Choosing side chains for a two-helix site on a Rhizobium radiobacter nucleotidyltransferase family protein

This site asks a small binder to solve two chemical problems at once. Part of the surface is greasy and rewards side chains that bury well against it. Set among the greasy patches are acidic, basic and polar groups, which want a partner of matching charge or a hydrogen bond. A binder that is only oily leaves the polar groups unpaired, and one that is only charged wastes the greasy ground. The target is a nucleotidyltransferase family protein from Rhizobium radiobacter, and the binder is a 69-residue minibinder. Everything below, structures and outcomes alike, is a prediction model's opinion of the interface; nothing here has been measured at the bench.

Target sequence: MARRSRLRHLFYGVTKYAVLQEDIMQLTIFQIEAIRGWARHEPLISEVYLFGSRAKGKATEASDTDIALRFTVDNSAVTGVFRLNGERWQNELASLTGLDISLSHLAGKDITPKHEQAVADHGVKLFSRQ

Starting binder sequence: MDEFLELMFALVRDPNPELARRRAERIKEVGLTREEKLQKVRNMKRGVAKSDPERARSFQAAIEVLEEQ

This is the structural model for those sequences.
């Protein structure tokens, strides 16, 4: 029952999405846990998303790992916070994961419309503070 | 694994060779094998070798301590 029940209940939506999500992300469990642990120790960050080619399952060996950050501060302050911290954060994540990290910030559709759209279209949430 | 990850976070957040050596002494006492520890810290160094040489030097200090076993 559970084996077949899980397959039946999962086939249409959940199994398809679960398999697609893991294959699309192309991240190891260790890399995901490292990203989540990193974010927990950065109080300015409220959410972390994977987006771009890895989130869509189209990554190659040469692909960057596109990570978008949402913040705990008002959107009007985000670009400044990201300018001050983004290089350090990118280096920290690259160290922890061994990946080629490309970091972006999310500051609402008025300020970062392209990244907000990409995350809305195909982003995979890796971390939420709440 | 959670204890090992917390020590890795500490290494990454504080790129100072002297602190890295002290943290590596604590890493020696974690349950992972010497080779697993070395592999992870060497990977960290490789990830930043071009973009952040100072951070890479801090990781190298940790590697040297782990190699002394």
């Amino acid at each position: 029952m559970a084996r077949r029940s899980r397959l039946r209940h999962l086939f249409y939506g959940v199994t398809k999405y679960a398999v697609l999500q893991e294959d699309i992300m192309q991240l190891t469990i260790f890399q995901i846990e490292a990203i989540r642990g990193w974010a927990r120790h950065e109080p300015l960050i409220s959410e972390v998303y994977l987006f771009g080619s890895r989130a869509k399952g189209k990554a190659t060996e040469a692909s960057d790992t596109d990570i978008a950050l949402r913040f705990t501060v008002d959107n009007s302050a985000v670009t400044g916070v990201f300018r001050l911290n983004g290089e350090r954060w990118q280096n920290e994540l690259a160290s922890l994961t061994g990946l080629d990290i490309s970091l972006s910030h999310l500051a609402g559709k008025d300020i970062t419309p392209k990244h907000e759209q990409a995350v809305a279209d195909h982003g995979v949430k890796l971390f939420s503070r709440q | 694994m959670d204890e090992f990850l917390e020590l890795m976070f500490a290494l990454v957040r504080d790129p100072n060779p002297e602190l890295a050596r002290r943290r590596a002494e604590r890493i020696k006492e974690v349950g992972l094998t010497r080779e697993e520890k070395l592999q992870k810290v060497r990977n960290m160094k490789r990830g930043v070798a071009k973009s952040d040489p100072e951070r890479a030097r801090s990781f190298q200090a940790a590697i040297e301590v782990l190699e002394e076993q």

On the target, the site is made mostly of two helical stretches. One carries Phe30, Glu33, Ala34, Gly37, Trp38 and His41, with Glu42 in the loop just after. The other carries Arg88, Asn91, Glu92, Ala94, Ser95 and Leu96. The starting binder has no dependable predicted placement on this surface, so its contacts cannot be read. It is the first current lead, and each trial is compared with whichever design holds that place at the time.

Trial 1 makes two replacements, F9I in the binder's helix 1 and V48T in a loop. The F9I and V48T variant is predicted to bind the target far better. Both are carried forward. With the pose now settled, Ile9 packs against the target's Gly37, Trp38, His41 and Leu96, and Thr48 hydrogen-bonds to the target's Ser95. A plausible reading is that a compact greasy chain suits the first spot and a polar one the second, but the pair was changed together, so neither can claim the gain here.

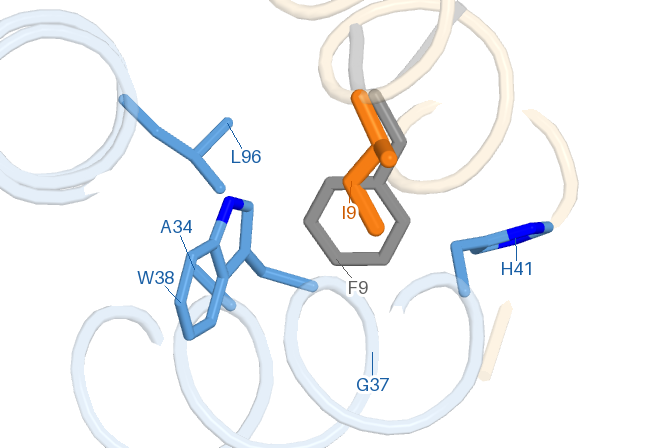
F9I, with the old binder laid onto the new pose: old side chain gray, new one orange, and target residues Ala34, Gly37, Trp38, His41 and Leu96 blue. Each close-up shows one of several predicted models, with close polar atoms joined by dashes; only those that persist from model to model count as bonds in the text.

Trial 2 makes the replacement M1F, at the loop residue that begins the binder. Model says M1F greatly weakens the interface with the target. The current lead stays. Neither Met1 nor Phe1 holds a steady contact with the target, so the contacts do not explain the size of the predicted loss.

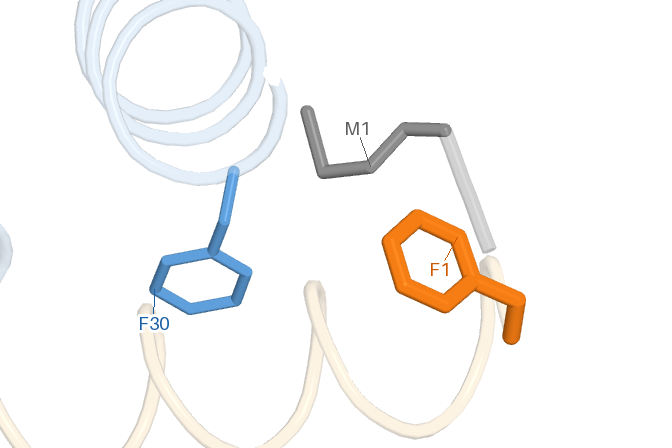
M1F, with the old binder laid onto the new pose, near target residue Phe30.

Trial 3 makes the replacement D2I, at the start of helix 1. For this binder, D2I is predicted to hinder binding, and it is not kept. The change swaps an acidic side chain for a greasy one, yet neither Asp2 nor Ile2 keeps a steady contact with the target. The cause is not visible at the interface.

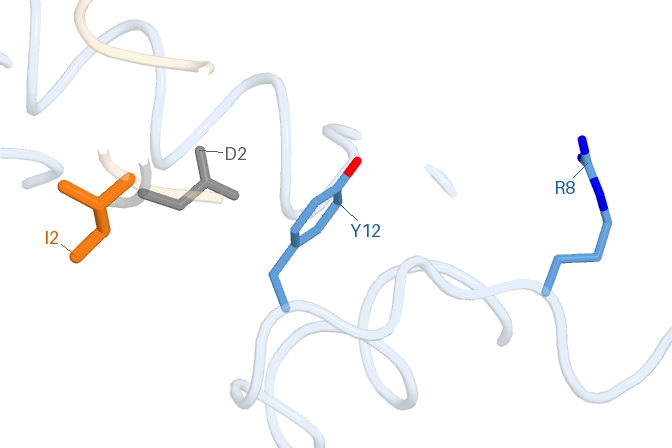
D2I, with target residues Arg8 and Tyr12 drawn.

Trial 4 makes the replacements D2E, in helix 1, and E36L, in helix 3. The D2E and E36L mutation is predicted to compromise affinity for the target, so the lead is unchanged. Glu2 keeps the acidic charge of Asp2 on a longer chain, while Leu36 gives up the charge of Glu36. None of these side chains, old or new, has a steady contact with the target. The contacts offer no reason, and the two changes cannot be separated.

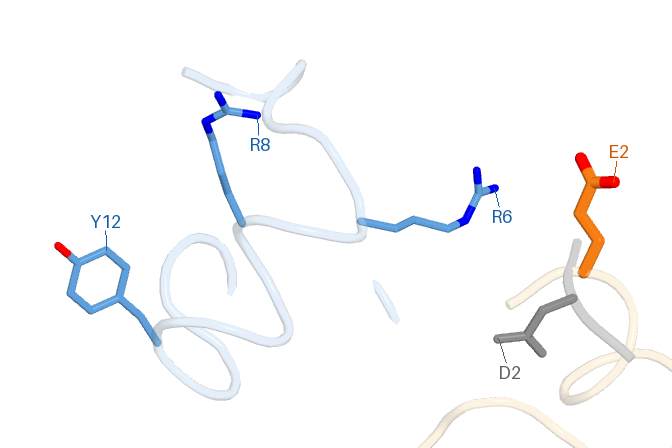
D2E, with target residues Arg6, Arg8 and Tyr12 drawn.

Trial 5 makes the replacement L5R, in helix 1. The L5R variant is predicted to bind the target worse, and Leu5 stays in the lead. Leu5 packs on the target's Phe30, Glu33 and Ala34, and Arg5 still touches all three. Elsewhere, the binder's Glu6 loses its salt bridge with the target's Arg40. A likely reason is that a charged side chain is a poorer match than leucine for greasy Phe30 and Ala34, even with acidic Glu33 close by.

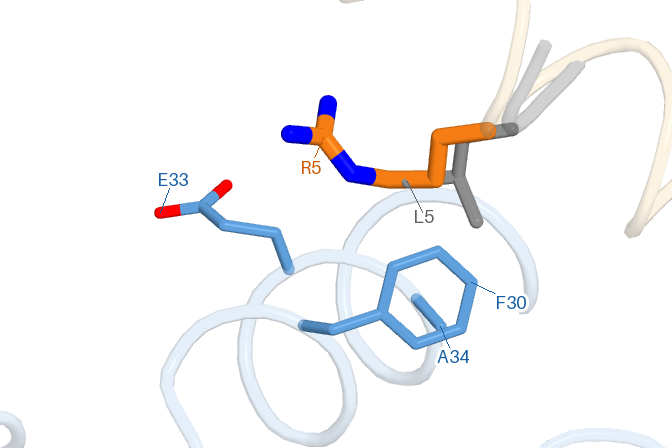
L5R, with target residues Phe30, Glu33 and Ala34 drawn.

Trial 6 makes the replacements M44R, in helix 3, and D52Q, in a loop. Model says M44R with D52Q greatly weakens the interface with the target. The lead keeps Met44 and Asp52. In the lead, Met44 packs on the target's Ser95 and Leu96, while Asp52 only grazes Asn91. The variant no longer has a trustworthy pose, so its new contacts cannot be described. Placing a charge where methionine meets Leu96 probably hurts, though the share owed to D52Q is unknown.

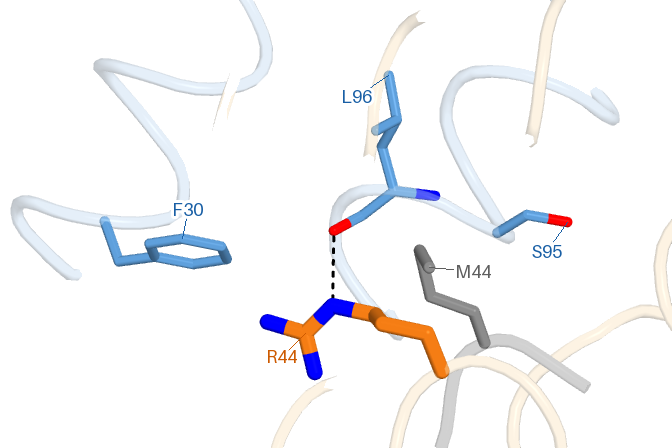
M44R, with target residues Phe30, Ser95 and Leu96 drawn.

Trial 7 makes the replacement E36M, in helix 3. For this binder, E36M is predicted to be close to binding-neutral, and it is not adopted. Neither Glu36 nor Met36 has a steady contact with the target. Exchanging an acidic side chain for a greasy one here probably matters little because the position lies outside the main contacts.

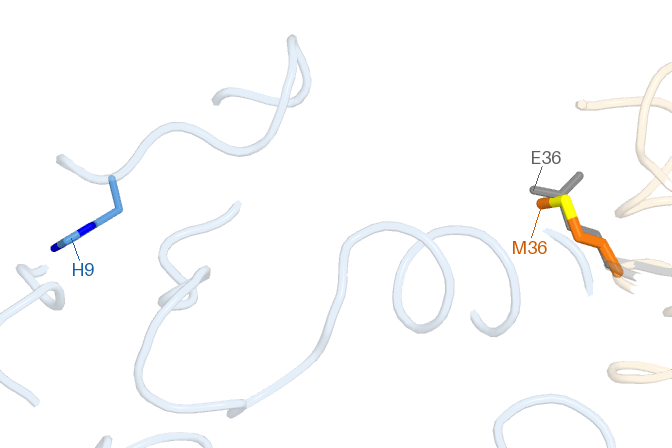
E36M, with target residue His9 drawn.

Trial 8 makes the replacements F4E and M8G, both in helix 1. The F4E and M8G mutation is predicted to compromise affinity for the target severely, and the lead stands. Before the change, Phe4 has no steady contact with the target and Met8 only brushes Leu96. Afterwards, no reliable placement remains. The pair removes two greasy side chains from one helix, which may be the trouble, but the modest earlier contacts do not account for so large a loss, nor do they say which change matters more.

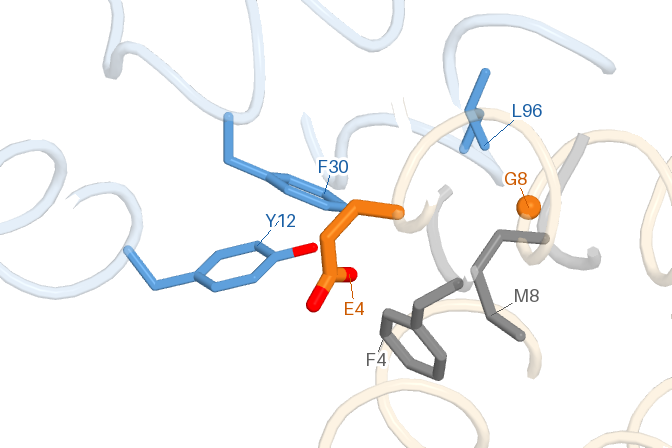
F4E and M8G, with the variant laid onto the earlier design's pose, near target residues Tyr12, Phe30 and Leu96.

Trial 9 makes the replacements V12Y, in helix 1, and E36S, in helix 3. The V12Y and E36S variant is predicted to bind the target far worse. Neither is carried forward. In the lead, Val12 packs on the target's Glu92 and Leu96, whereas Glu36 has no steady contact. The variant's pose is too uncertain to read. Tyrosine is much bulkier than valine, so crowding at position 12 is a reasonable suspicion, not a demonstrated cause.

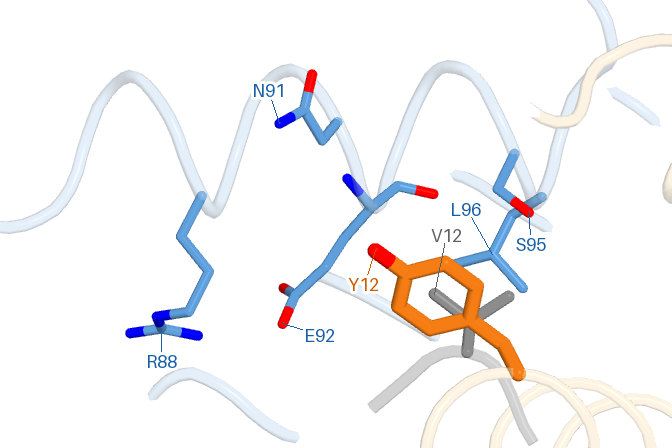
V12Y, with target residues Arg88, Asn91, Glu92, Ser95 and Leu96 drawn.

Trial 10 makes the replacement V12M, again in helix 1 but this time alone. Model says V12M greatly weakens the interface with the target, and Val12 remains. Met12 still packs on the target's Glu92 and Leu96, so the damage shows up around it. Leu5 loses Phe30, Ile9 loses Trp38, and Arg13 loses its hydrogen bond to the backbone of His41. The binder's Phe4 gains packing on Phe30, without a net predicted benefit. The longer side chain may keep its own contacts at its neighbours' expense.

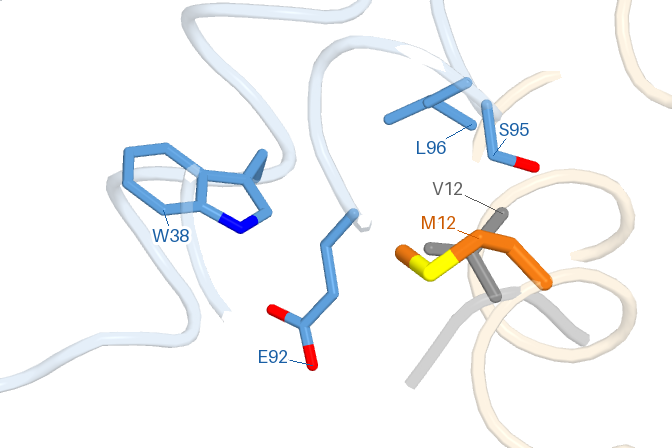
V12M, with target residues Trp38, Glu92, Ser95 and Leu96 drawn.

Trial 11 makes the replacement E36Y, in helix 3. For this binder, E36Y is predicted to make little difference to binding, so the lead keeps Glu36. Glu36 has no steady contact with the target, and Tyr36 reaches only a slight touch on Phe30. An aromatic ring can stack well on another, but so light a touch probably adds little.

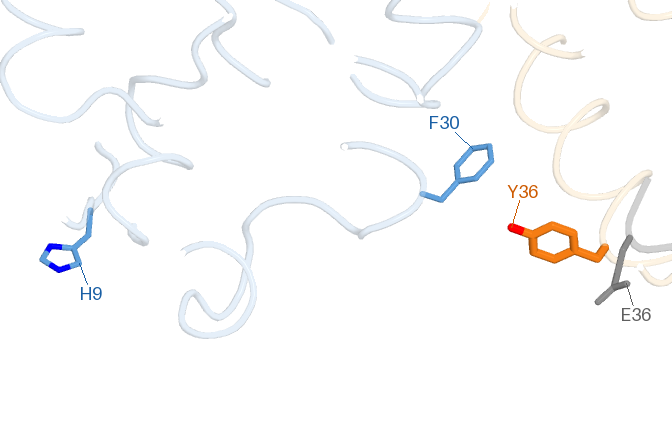
E36Y, with target residues His9 and Phe30 drawn.

Trial 12 makes the replacement F59L, in helix 4. The F59L mutation is predicted to boost affinity for the target by a large margin. It is carried forward, joining Ile9 and Thr48 in the new current lead. Phe59 packs on the target's Ser95, while Leu59 merely grazes it. In exchange, Val12 now packs on Ser95, the backbone of Met44 hydrogen-bonds to Ser95, and Asp52 packs on Asn91. The smaller leucine may leave room for these neighbours, a case where losing one contact goes with gaining several.

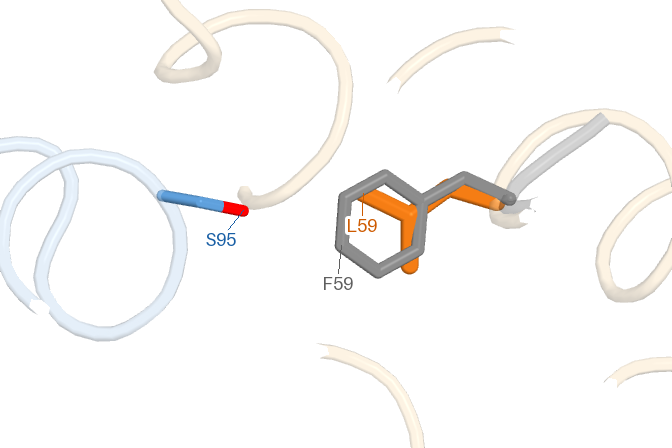
F59L, with target residue Ser95 drawn.

Trial 13 makes the replacement L5F, in helix 1. The L5F variant is predicted to bind the target far worse, and Leu5 is retained. Phe5 packs on the same three target residues as Leu5: Phe30, Glu33 and Ala34. Phe4 also gains packing on Phe30. Against that, Asp52 loses its packing on Asn91 and Arg55 loses its salt bridge with Glu92. The rigid ring is bulkier than leucine and may fit less easily, though the local contacts alone do not show it.

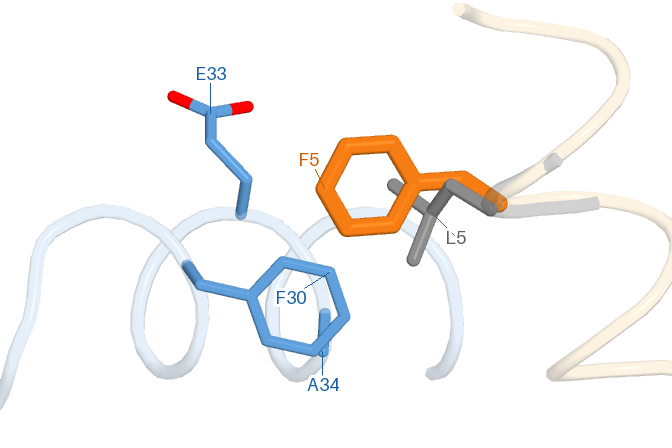
L5F, with target residues Phe30, Glu33 and Ala34 drawn.

Trial 14 makes the replacement L59T, in helix 4. Model says L59T weakens the interface with the target, so Leu59 stays. Thr59 grazes the target's Ser95 just as Leu59 does. The variant gains Phe4 packing on Phe30, and the side chains of Asn43 and Arg46 hydrogen-bond to the backbones of Thr97 and Gly98. It loses Asp52's packing on Asn91 and Arg55's salt bridge with Glu92. Threonine is less greasy than leucine, which may count here, but the mixed contacts do not settle the matter.

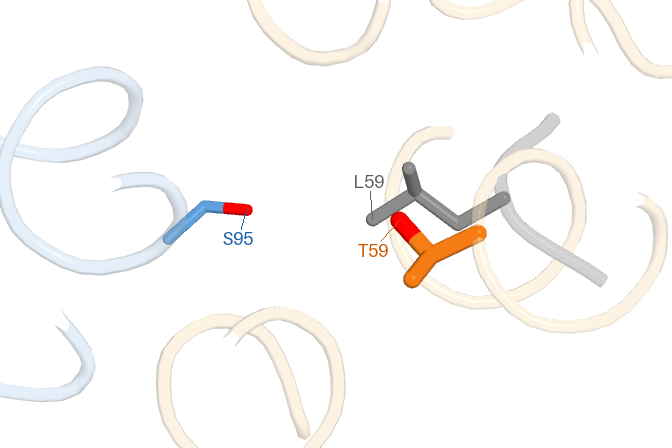
L59T, with target residue Ser95 drawn.

Trial 15 makes the replacement G47I, near the end of helix 3. For this binder, G47I is predicted to hinder binding strongly, and Gly47 is kept. Gly47 only skims the target's Ala94 and Ser95, whereas Ile47 packs on both. Ser51 also gains a hydrogen bond to Asn91. Yet Val12 loses Ser95, Met44 loses its backbone hydrogen bond to Ser95, and Asp52 loses Asn91, while the binder's Asp2 now sits near the like-charged Glu33. The added bulk probably costs more than its own packing returns.

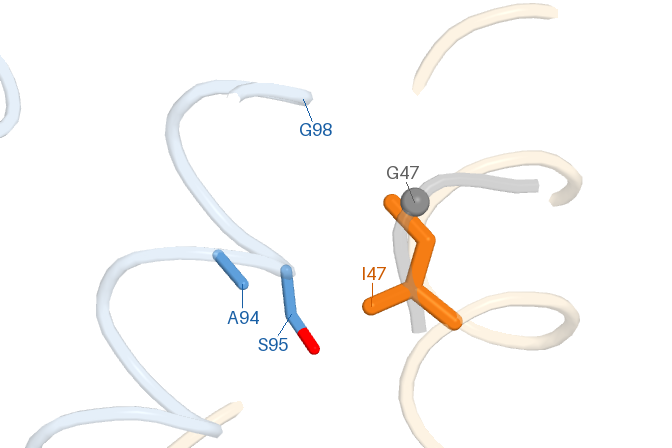
G47I, with target residues Ala94, Ser95 and Gly98 drawn.

Trial 16 makes the replacements L5M and R13K, both in helix 1. The L5M and R13K mutation is predicted to spare affinity for the target, and the lead is left as it is. Met5 packs on Phe30, Glu33 and Ala34, as Leu5 does. Arg13 packs on His41, hydrogen-bonds to its backbone and forms a salt bridge with Glu42. Lys13 gives up that hydrogen bond but packs on Trp38, His41 and Glu42 and pairs with both Glu42 and Glu92. Both side chains sit near the target's like-charged Arg88. Keeping position 5 greasy and position 13 positive probably explains the tolerance.

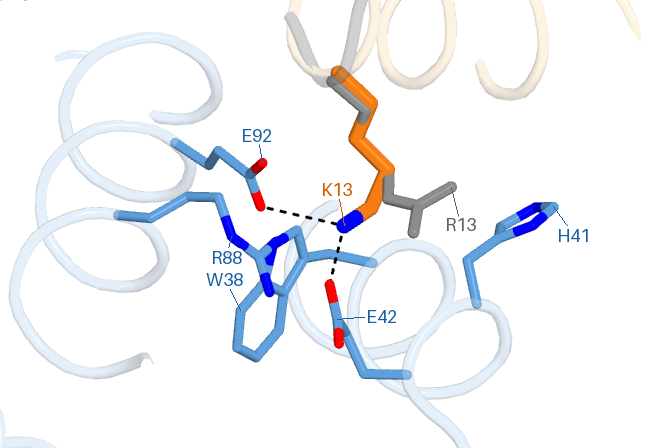
R13K, with target residues Trp38, His41, Glu42, Arg88 and Glu92 drawn.

Trial 17 makes the replacements G47T, in helix 3, and T48N, in the loop that follows. The G47T and T48N variant is predicted to bind the target far worse, and both original residues stay. Thr47 packs on the target's Ala94 and Ser95, and Asn48 still hydrogen-bonds to Ser95. Meanwhile Ile9 loses Trp38, Met44 loses Leu96, and Asp52 loses Asn91. Extra bulk at position 47 may again be the burden, but T48N could share the blame.

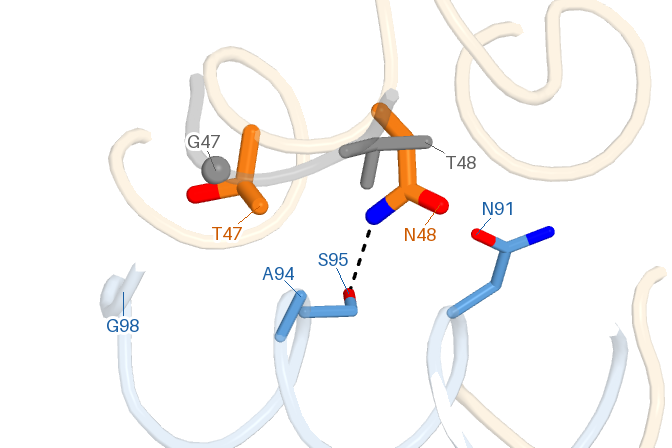
G47T and T48N, with target residues Asn91, Ala94, Ser95 and Gly98 drawn.

Trial 18 makes the replacement T48V, restoring the loop residue of the starting binder. Model says T48V greatly weakens the interface with the target, and Thr48 holds its place. Val48 packs on the target's Ser95 but cannot offer the side-chain hydrogen bond that Thr48 makes there. Ile9 also loses Trp38, Val12 loses Ser95, Asp52 loses Asn91, and Arg55 comes near the like-charged Arg88. Since the two side chains are similar in size, the lost polarity is the likelier reason.

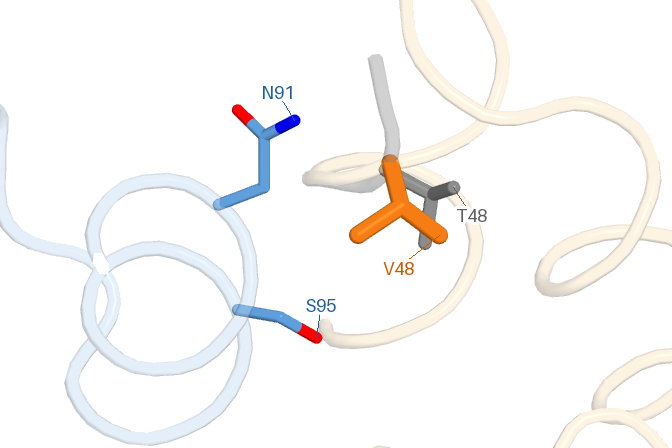
T48V, with the old binder laid onto the new pose, near target residues Asn91 and Ser95.

Trial 19 makes the replacements I9V and R13E, both in helix 1. For this binder, I9V with R13E is predicted to hinder binding severely, and neither is adopted. The lead has Ile9 packed on Gly37, Trp38, His41 and Leu96, and Arg13 paired with Glu42. The variant has no pose firm enough to read. Reversing the charge at position 13 would set acid against the target's Glu42, a probable source of harm, while the effect of trimming Ile9 to valine remains unseparated.

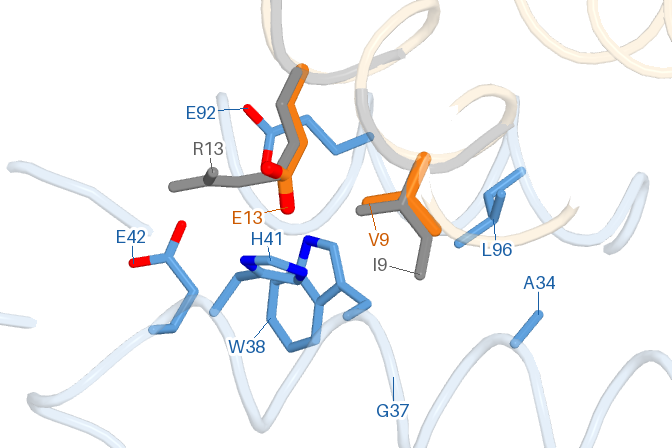
I9V and R13E, with the variant laid onto the earlier design's pose, near target residues Ala34, Gly37, Trp38, His41, Glu42, Glu92 and Leu96.

The overall best is therefore the lead from trial 12, the starting binder with F9I, V48T and F59L. It is predicted to bind far better than the start, with a confidently modelled interface.

Final binder sequence: MDEFLELMIALVRDPNPELARRRAERIKEVGLTREEKLQKVRNMKRGTAKSDPERARSLQAAIEVLEEQ

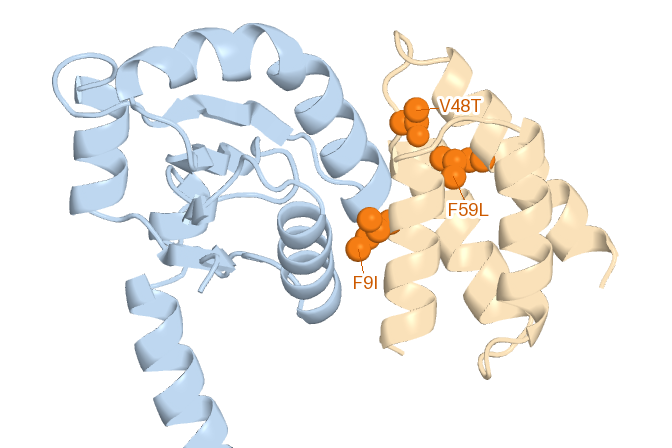
The whole final complex, target pale blue and binder pale orange, with the side chains that differ from the start shown as orange spheres.

What the predictions favor is a greasy face on helix 1, bordered by well-placed polar and charged groups. Position 5 wants a flexible greasy side chain against the target's Phe30 and Ala34: leucine serves, and methionine is tolerated alongside R13K, while arginine and phenylalanine are both predicted to be worse. Position 9 holds isoleucine against Gly37, Trp38, His41 and Leu96, though its replacements were always tested with another change, so its own share is uncertain. Position 12 favors compact valine against Glu92, Ser95 and Leu96. Methionine alone is predicted to be much worse, and tyrosine fails in company with E36S.

Charge matters at the edges. Position 13 wants a positive side chain to meet the target's Glu42, and either arginine or lysine seems to do. In the final model, Arg55 pairs with Glu92 and Glu6 hydrogen-bonds to His41; neither was replaced in any trial, so their worth is untested.

Around the target's Ser95, small differences count. Position 48 favors threonine, whose hydrogen bond valine cannot replace. Position 44 uses methionine against Ser95 and Leu96, and a charge there is best avoided, with the caution that M44R came with D52Q. Position 47 is best left as glycine: larger side chains gain packing there, yet the predicted interface suffers. Position 59 favors leucine over both bulkier phenylalanine and more polar threonine.

Position 36 is forgiving, at least toward methionine and tyrosine. The first two residues deserve caution despite lacking steady contacts, since changes there are predicted to cost binding for reasons the model does not show. The broader lesson is to judge a replacement by the whole interface: several side chains here keep or enlarge their own contacts while the design, as predicted, gets worse.